The target is a lipocalin family protein from an uncultured Rikenella species, possibly just one domain of it: MTWEVYKTYYADEEGSEWDDEYGVAAGCQSFLIITANGTGAMEDIDEGNKHTTSFTYEIESGYVTITDSYGDTERWTVKSLTDKGLVLESICGNETLAIYYKRIK

The starting binder is a nanobody, numbered sequentially along its chain: QVQLVESGGGLVQAGGSLRLSCAASGYTDRIKNTGWYRQAPGKERELVAGIISIPGIRYYADSVKGRFTISRDNAKNTVYLQMNSLKPEDTAVYYCAAKESFFGRFDYWGQGTQVTVSS

Computed backbone of the complex, before any changes:
């Protein structure tokens, strides 16, 4: 499965919020690529510069835990999953990160 | 240990553009979040934009949305801030900052680069 970022959200500990509609004005594309065997990749394209990172993942009820190639882990809440959309969220204290994906493959 | 060096600041007329660079060196592999802050004289430092190591997370202060773009070139360990449609209010020292966590305080800071926008 391949997903493309179309929106991001960040809230800091002071309650300031940042929303960004991604890709068009920034010249950026980002993809999440999921395979069936617990592996995936993230691909980021910035002004023609490509970067791909590999990860492993585990799915638990309502969560996905992503482990990067350095062994650092982050647990994401699956806020929404439909045929066309995926929303991942991570919260620490008052800080929030959210990524909004559309399915492209 | 990580070291950050900003470049690309300068004097520009209102409506102009500048591109700031933040070059990272040292043990950079675990950097999760890189941000640009600015501080005008007599004011508190404020977050301008950030990019998070999970691809697809970029964020901007409302005051710069649509005018500033953050990007990165991982082959060069460099994060950029493209600043368009500059206003006198954008005059400040711009600092690059980085951390090894998605959340919390930034661990590493650059020395800053001056941006001056004249009317």
């Amino acid at each position: 499965m391949t997903w493309e970022v179309y929106k991001t959200y960040y809230a800091d500990e002071e309650g300031s919020e940042w929303d960004d509609e991604y890709g068009v004005a920034a010249g950026c594309q980002s993809f999440l690529i999921i395979t069936a065997n617990g592996t995936g990749a993230m691909e980021d394209i910035d002004e023609g510069n490509k970067h791909t990172t590999s990860f492993t993942y585990e799915i638990e009820s309502g969560y996905v835990t992503i482990t990067d190639s350095y062994g650092d882990t982050e647990r994401w809440t699956v806020k929404s999953l439909t045929d066309k959309g995926l929303v991942l969220e991570s919260i620490c204290g008052n800080e929030t990160l959210a990524i909004y994906y559309k399915r492209i493959k | 240990q990580v070291q950050l060096v900003e470049s690309g600041g300068g004097l520009v007329q209102a409506g102009g553009s500048l591109r700031l660079s933040c070059a990272a060196s040292g043990y950079t592999d675990r950097i999760k979040n890189t941000g640009w802050y600015r501080q005008a004289p007599g004011k508190e430092r404020e977050l301008v934009a950030g990019i998070i190591s999970i691809p697809g997370i970029r964020y901007y202060a409302d005051s710069v949305k649509g005018r500033f773009t953050i990007s990165r070139d991982n082959a060069k360990n460099t994060v950029y801030l493209q600043m368009n449609s500059l206003k006198p209010e954008d005059t400040a020292v711009y600092y690059c900052a980085a951390k090894e966590s998605f959340f919390g305080r930034f661990d590493y800071w650059g020395q800053g680069t001056q941006v001056t926008v004249s009317s």

Every structure and effect here comes from computer prediction, and none has been measured.

We begin with Y59->F + F103->P, which we expect probably binds more weakly than the starting design. The binder's Y59 rests against target Y10 and W18, and its F103, in CDR3, lies along target S90 to C92 and E95 to L97. The variant cannot be placed reliably. Proline may cost CDR3 both contact and shape, though the missing hydroxyl at 59 could also matter.

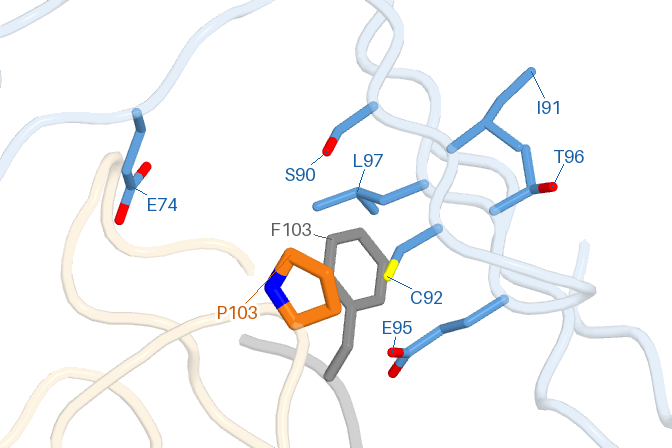
F103->P, with the old side chain gray, the new one orange and target residues, including S90 to C92 and E95 to L97, blue. Each close-up shows one of several predicted models, with close polar atoms joined by dashes; the text counts only contacts that most of the models share.

Relative to the start, R58->K + F103->M seems to leave predicted binding about unchanged. In CDR2, lysine keeps arginine's salt bridge to target D46 but loses its bonds to T8 and D44. Methionine covers the same patch as phenylalanine, suggesting that position 103 needs no ring.

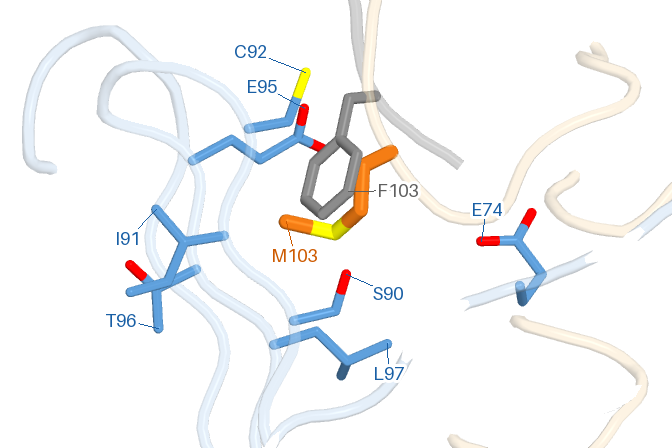
F103->M beside target S90 to C92 and E95 to L97.

So, F102->W + F103->L versus the start: they are predicted to bind about the same. Tryptophan keeps the contacts with target E74 and L97 and adds W76, while leucine preserves those of F103. The extra contact brings no evident gain, and we keep the starting design.

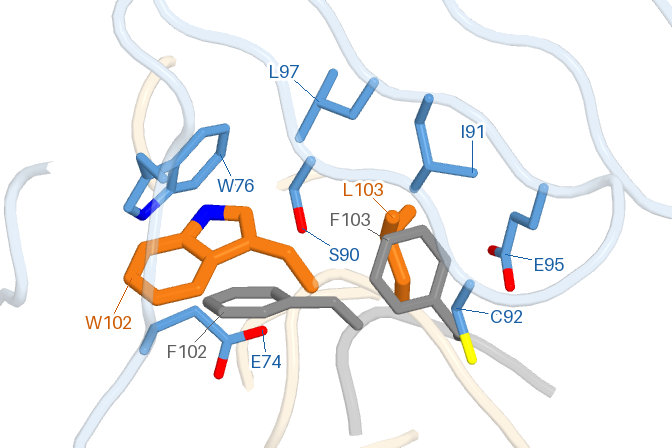
F102->W + F103->L near target E74, W76, C92 and L97.

Under G56->D + F103->L, predicted affinity goes up. Leucine again covers the same patch. In CDR2, the backbone hydrogen bond from position 56 moves from target S30 to D44, and binder I54 also settles against D44. Perhaps this rearrangement outweighs placing an aspartate near the target's negative D44 and D46. Both mutations go forward in the best design so far.

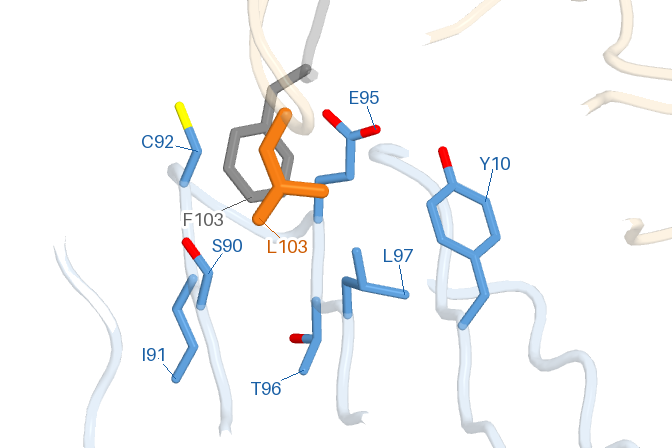
F103->L among target Y10, S90 to C92 and E95 to L97.

We would expect S53->T + D56->G to bind more weakly than that design. Binder S53 only grazes target D44 and H51, and threonine makes no lasting contact. With glycine back, the backbone at 56 bonds to target Y22 instead of D44, and binder I54 leaves D44 too. This hints that the aspartate helps position CDR2.

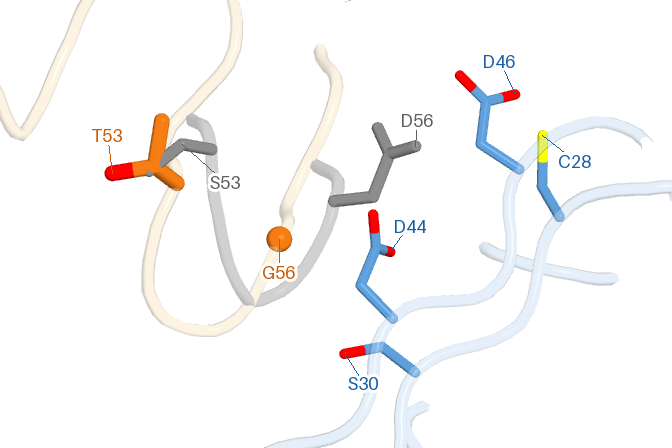
S53->T + D56->G near target C28, S30, D44 and D46.

P55->Y + K99->N seems to strongly disfavor the modelled complex. Binder P55 sits against target M42 and I99, and binder K99, in CDR3, forms a salt bridge with target E95. No dependable pose emerges, but tyrosine may crowd the proline's site, and asparagine has no charge to offer E95.

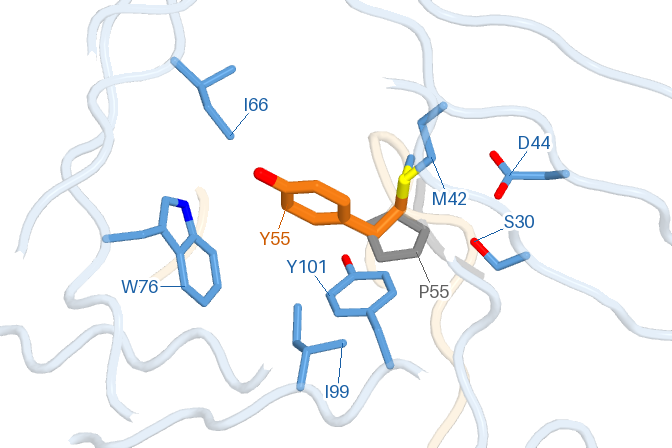
P55->Y near target M42, W76, I99 and Y101.

Now Y59->A + G104->Y versus the best design so far: the variant is predicted to bind far more weakly. Alanine removes the ring that meets target Y10 and W18. Tyrosine adds bulk where the binder's G104 backbone bonds to target E95. Either might explain why the binder finds no clear position.

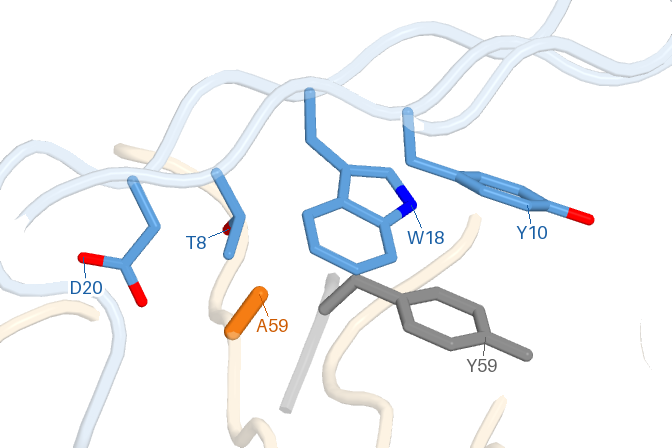
Y59->A beside target T8, Y10, W18 and D20.

With I57->F + L103->W, computed affinity drops sharply. Binder I57 touches target T8 and I99, while L103 occupies the patch around target C92. Both replacements are larger and may not fit, although the structure is too uncertain to show a clash.

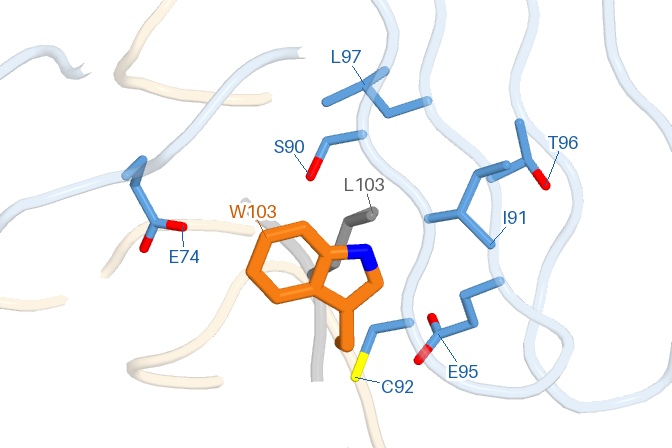
L103->W beside target S90 to C92 and E95 to L97.

We would expect much weaker binding from I54->V + I57->D. Binder I54 reaches target M42, D44 and H51 to T53, and valine is shorter. Aspartate at 57 would put a charge against the target's nonpolar I99. These are only plausible reasons, since the placement is again unreliable.

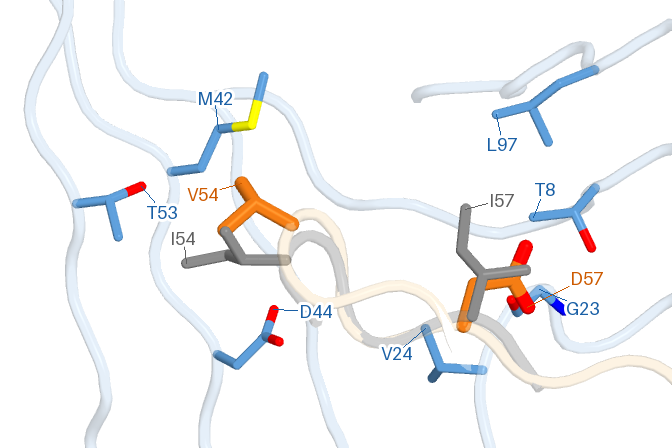
I54->V + I57->D, with the variant laid onto the earlier design's pose, near target T8, M42, D44, T53 and L97.

K99->R + F102->R seems to strongly favor the modelled complex. R99 keeps the salt bridge to target E95. R102 retains phenylalanine's contacts with target E74, W76 and L97, reaches M42, and adds a salt bridge to E74. Arginine's long chain and charged tip plausibly suit this partly greasy, partly acidic site, though we cannot divide the credit between the mutations. Both are carried into the best design so far.

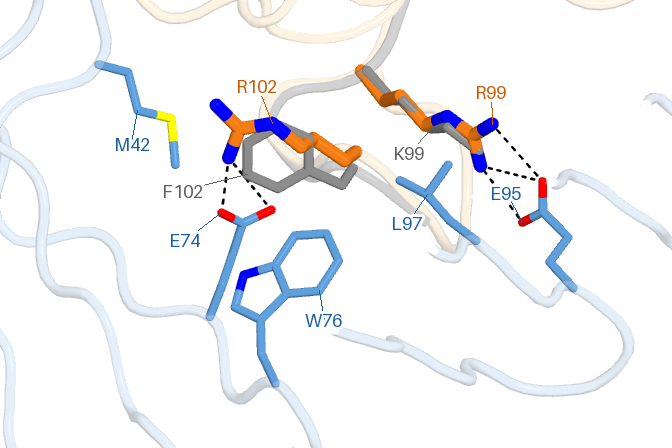
K99->R + F102->R with target M42, E74, W76, E95 and L97.

Take R30->W + Y59->S against this design: predicted binding is far weaker. In CDR1, R30 touches target Y70 and pairs with D72, whereas tryptophan gives up both and meets H51. Serine at 59 still reaches target Y10 but loses W18. A salt bridge and an aromatic contact thus disappear together.

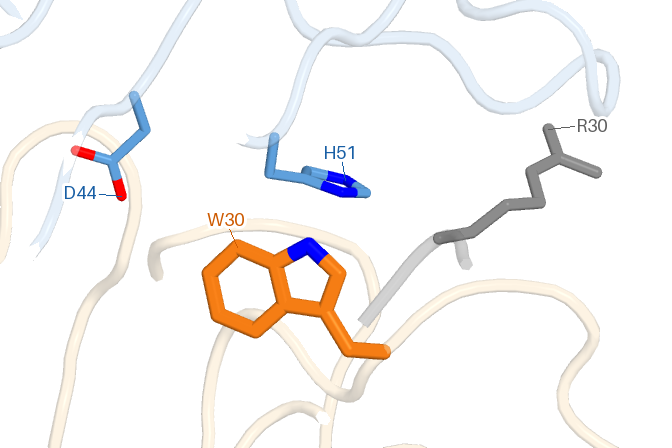
R30->W, with the old binder laid onto the new pose, near target D44 and H51.

Under S53->T + G104->T, predicted affinity goes down. Position 53 stays at the fringe of the interface. T104 loses glycine's backbone bond to target E95, and neighboring binder L103 loses target I91 and C92. A side chain at 104 may keep the loop from lying close.

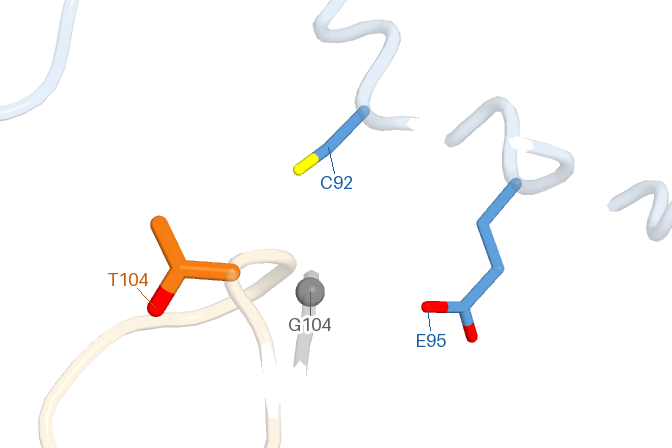
G104->T beside target C92 and E95.

One would expect D56->G + L103->Q to bind far more weakly than the best design so far. Glycine keeps the backbone bond to target D44 but loses one to A25. Glutamine forms hydrogen bonds with target S90 and E95, yet gives up Y10, I91, T96 and L97. The new polar bonds apparently do not cover the combined losses.

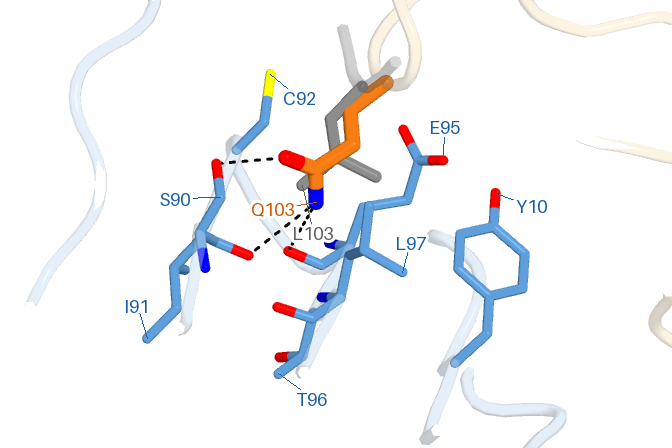
L103->Q among target Y10, S90 to C92 and E95 to L97.

D56->Y + Y59->L appears to strongly disfavor the predicted complex. Tyrosine at 56 removes the like-charge pairing with target D44 and gains hydrogen bonds to S30 and D46, though the A25 bond goes. Leucine at 59 still touches target Y10 and W18. These contacts do not readily explain so large a drop.

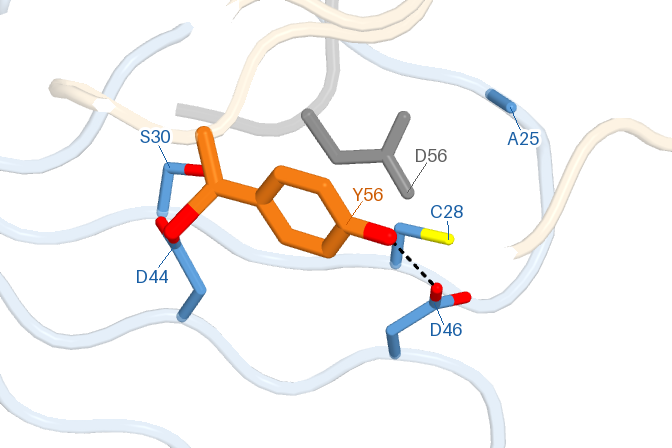
D56->Y near target A25, C28, S30, D44 and D46.

So, I52->A + P55->Y versus the best design so far: the variant is modelled as much weaker, with no trustworthy pose. In CDR2, I52 leans on target L97, and P55 on target V5 and I99. Alanine may leave a gap, while tyrosine may be too large or let the loop change shape.

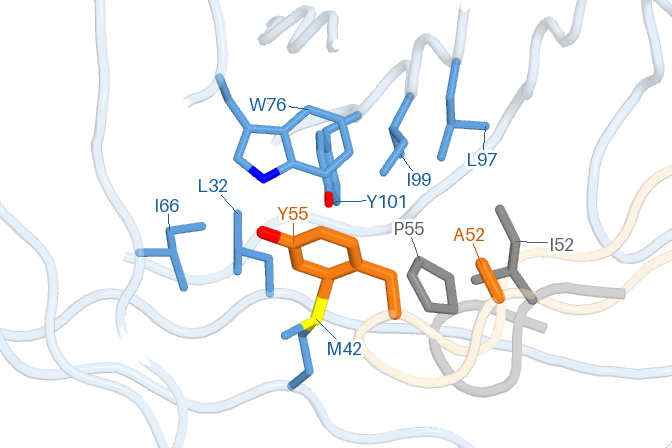
I52->A + P55->Y near target M42, W76, L97 and I99.

With R58->F + Y59->I, expected affinity falls steeply. Binder R58 now contacts target A25, whereas phenylalanine merely brushes D20. Isoleucine keeps target Y10 and W18, but binder I54 loses target E43 and D44. Losing a positive charge near an acidic surface may hurt, and mere contact at 59 may be no substitute for tyrosine.

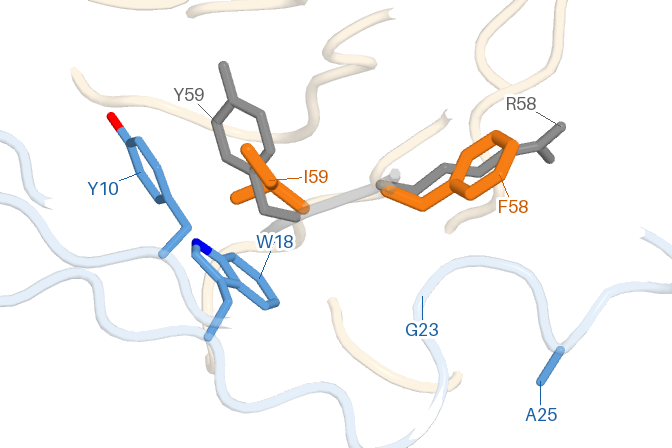
R58->F + Y59->I near target Y10, W18, G23 and A25.

We would expect far weaker binding from R102->P + G104->D. Proline cannot form arginine's salt bridge to target E74, and aspartate would bring a negative charge beside target E95. Both could unsettle CDR3, and the variant has no well-defined placement.

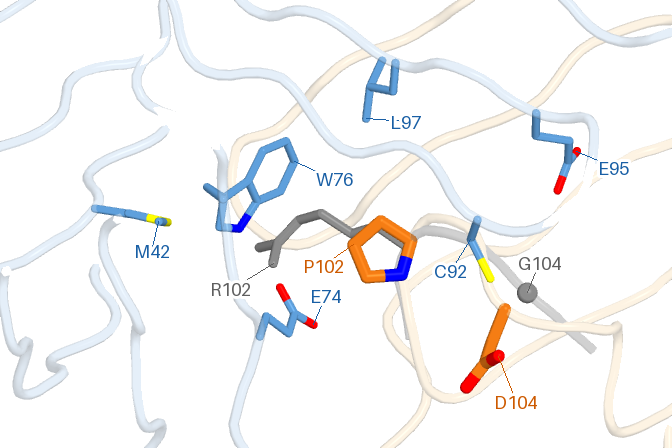
R102->P + G104->D near target M42, E74, W76, E95 and L97.

R30->L + R102->K seems to strongly disfavor complex formation in the predictions. Leucine keeps target Y70 but loses the D72 salt bridge. Lysine preserves the bridge to target E74 but no longer reaches M42. Either the charge at 30 or arginine's reach at 102 could be what is missed.

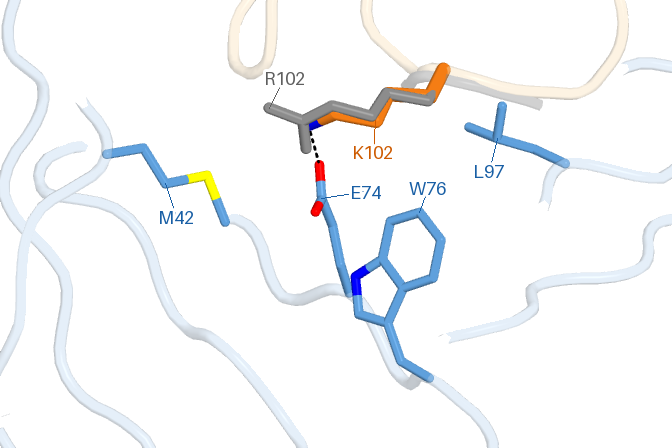
R102->K with target M42, E74, W76 and L97.

Now S53->T + F106->Y versus the best design so far: the variant is predicted to bind more tightly. T53 only skims target D44 and H51, and position 106, in CDR3, makes no lasting contact before or after. Binder I54 gains target H51, but direct contacts hardly explain the result, and the effect may come through loop shape. Both mutations are kept.

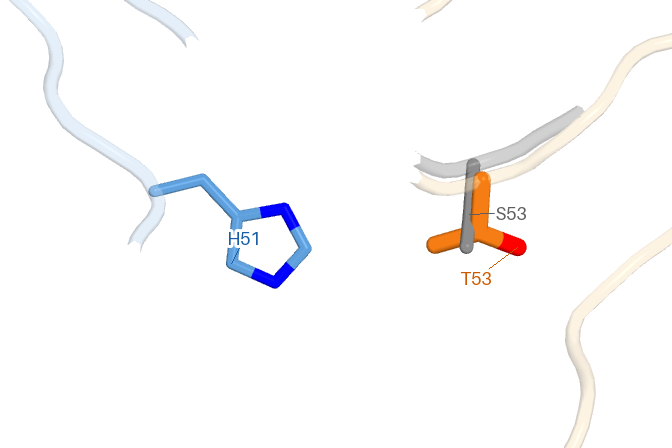
S53->T beside target H51.

That gives the best design overall, S53->T + G56->D + K99->R + F102->R + F103->L + F106->Y, predicted to bind far better than the start, with a confidently modelled interface: QVQLVESGGGLVQAGGSLRLSCAASGYTDRIKNTGWYRQAPGKERELVAGIITIPDIRYYADSVKGRFTISRDNAKNTVYLQMNSLKPEDTAVYYCAARESRLGRYDYWGQGTQVTVSS

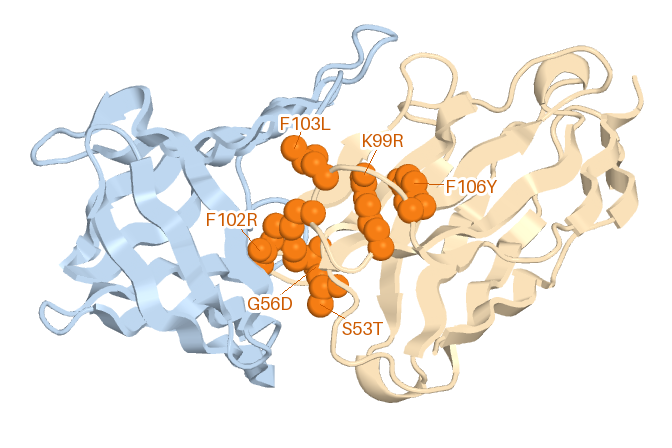
The whole final complex, with the target pale blue, the binder pale orange and side chains that differ from the start as orange spheres.

So what does this target want? Since the mutations came in pairs, the lessons are inferences. The predictions favor positive binder side chains facing the target's acids: R30 at D72, K32 at D68 and D72, R99 at E95, and R102 at E74, where arginine also lies against M42 and W76. They favor a nonpolar residue such as leucine at 103, with glycine at 104 so the backbone can meet target E95.

In and around CDR2, they favor keeping the nonpolar I52, I54, P55 and I57 against the surface that includes target M42, L97 and I99, along with Y59 against target Y10 and W18. They also favor D56, despite the like charge nearby, and the T53 and Y106 pair.

What they disfavor are designs that put bulky rings at binder 55 or 57, tryptophan or glutamine at 103, proline at 102 or 103, or a side chain at 104, and those that give up Y59 or the positive charges at 30, 58 and 99.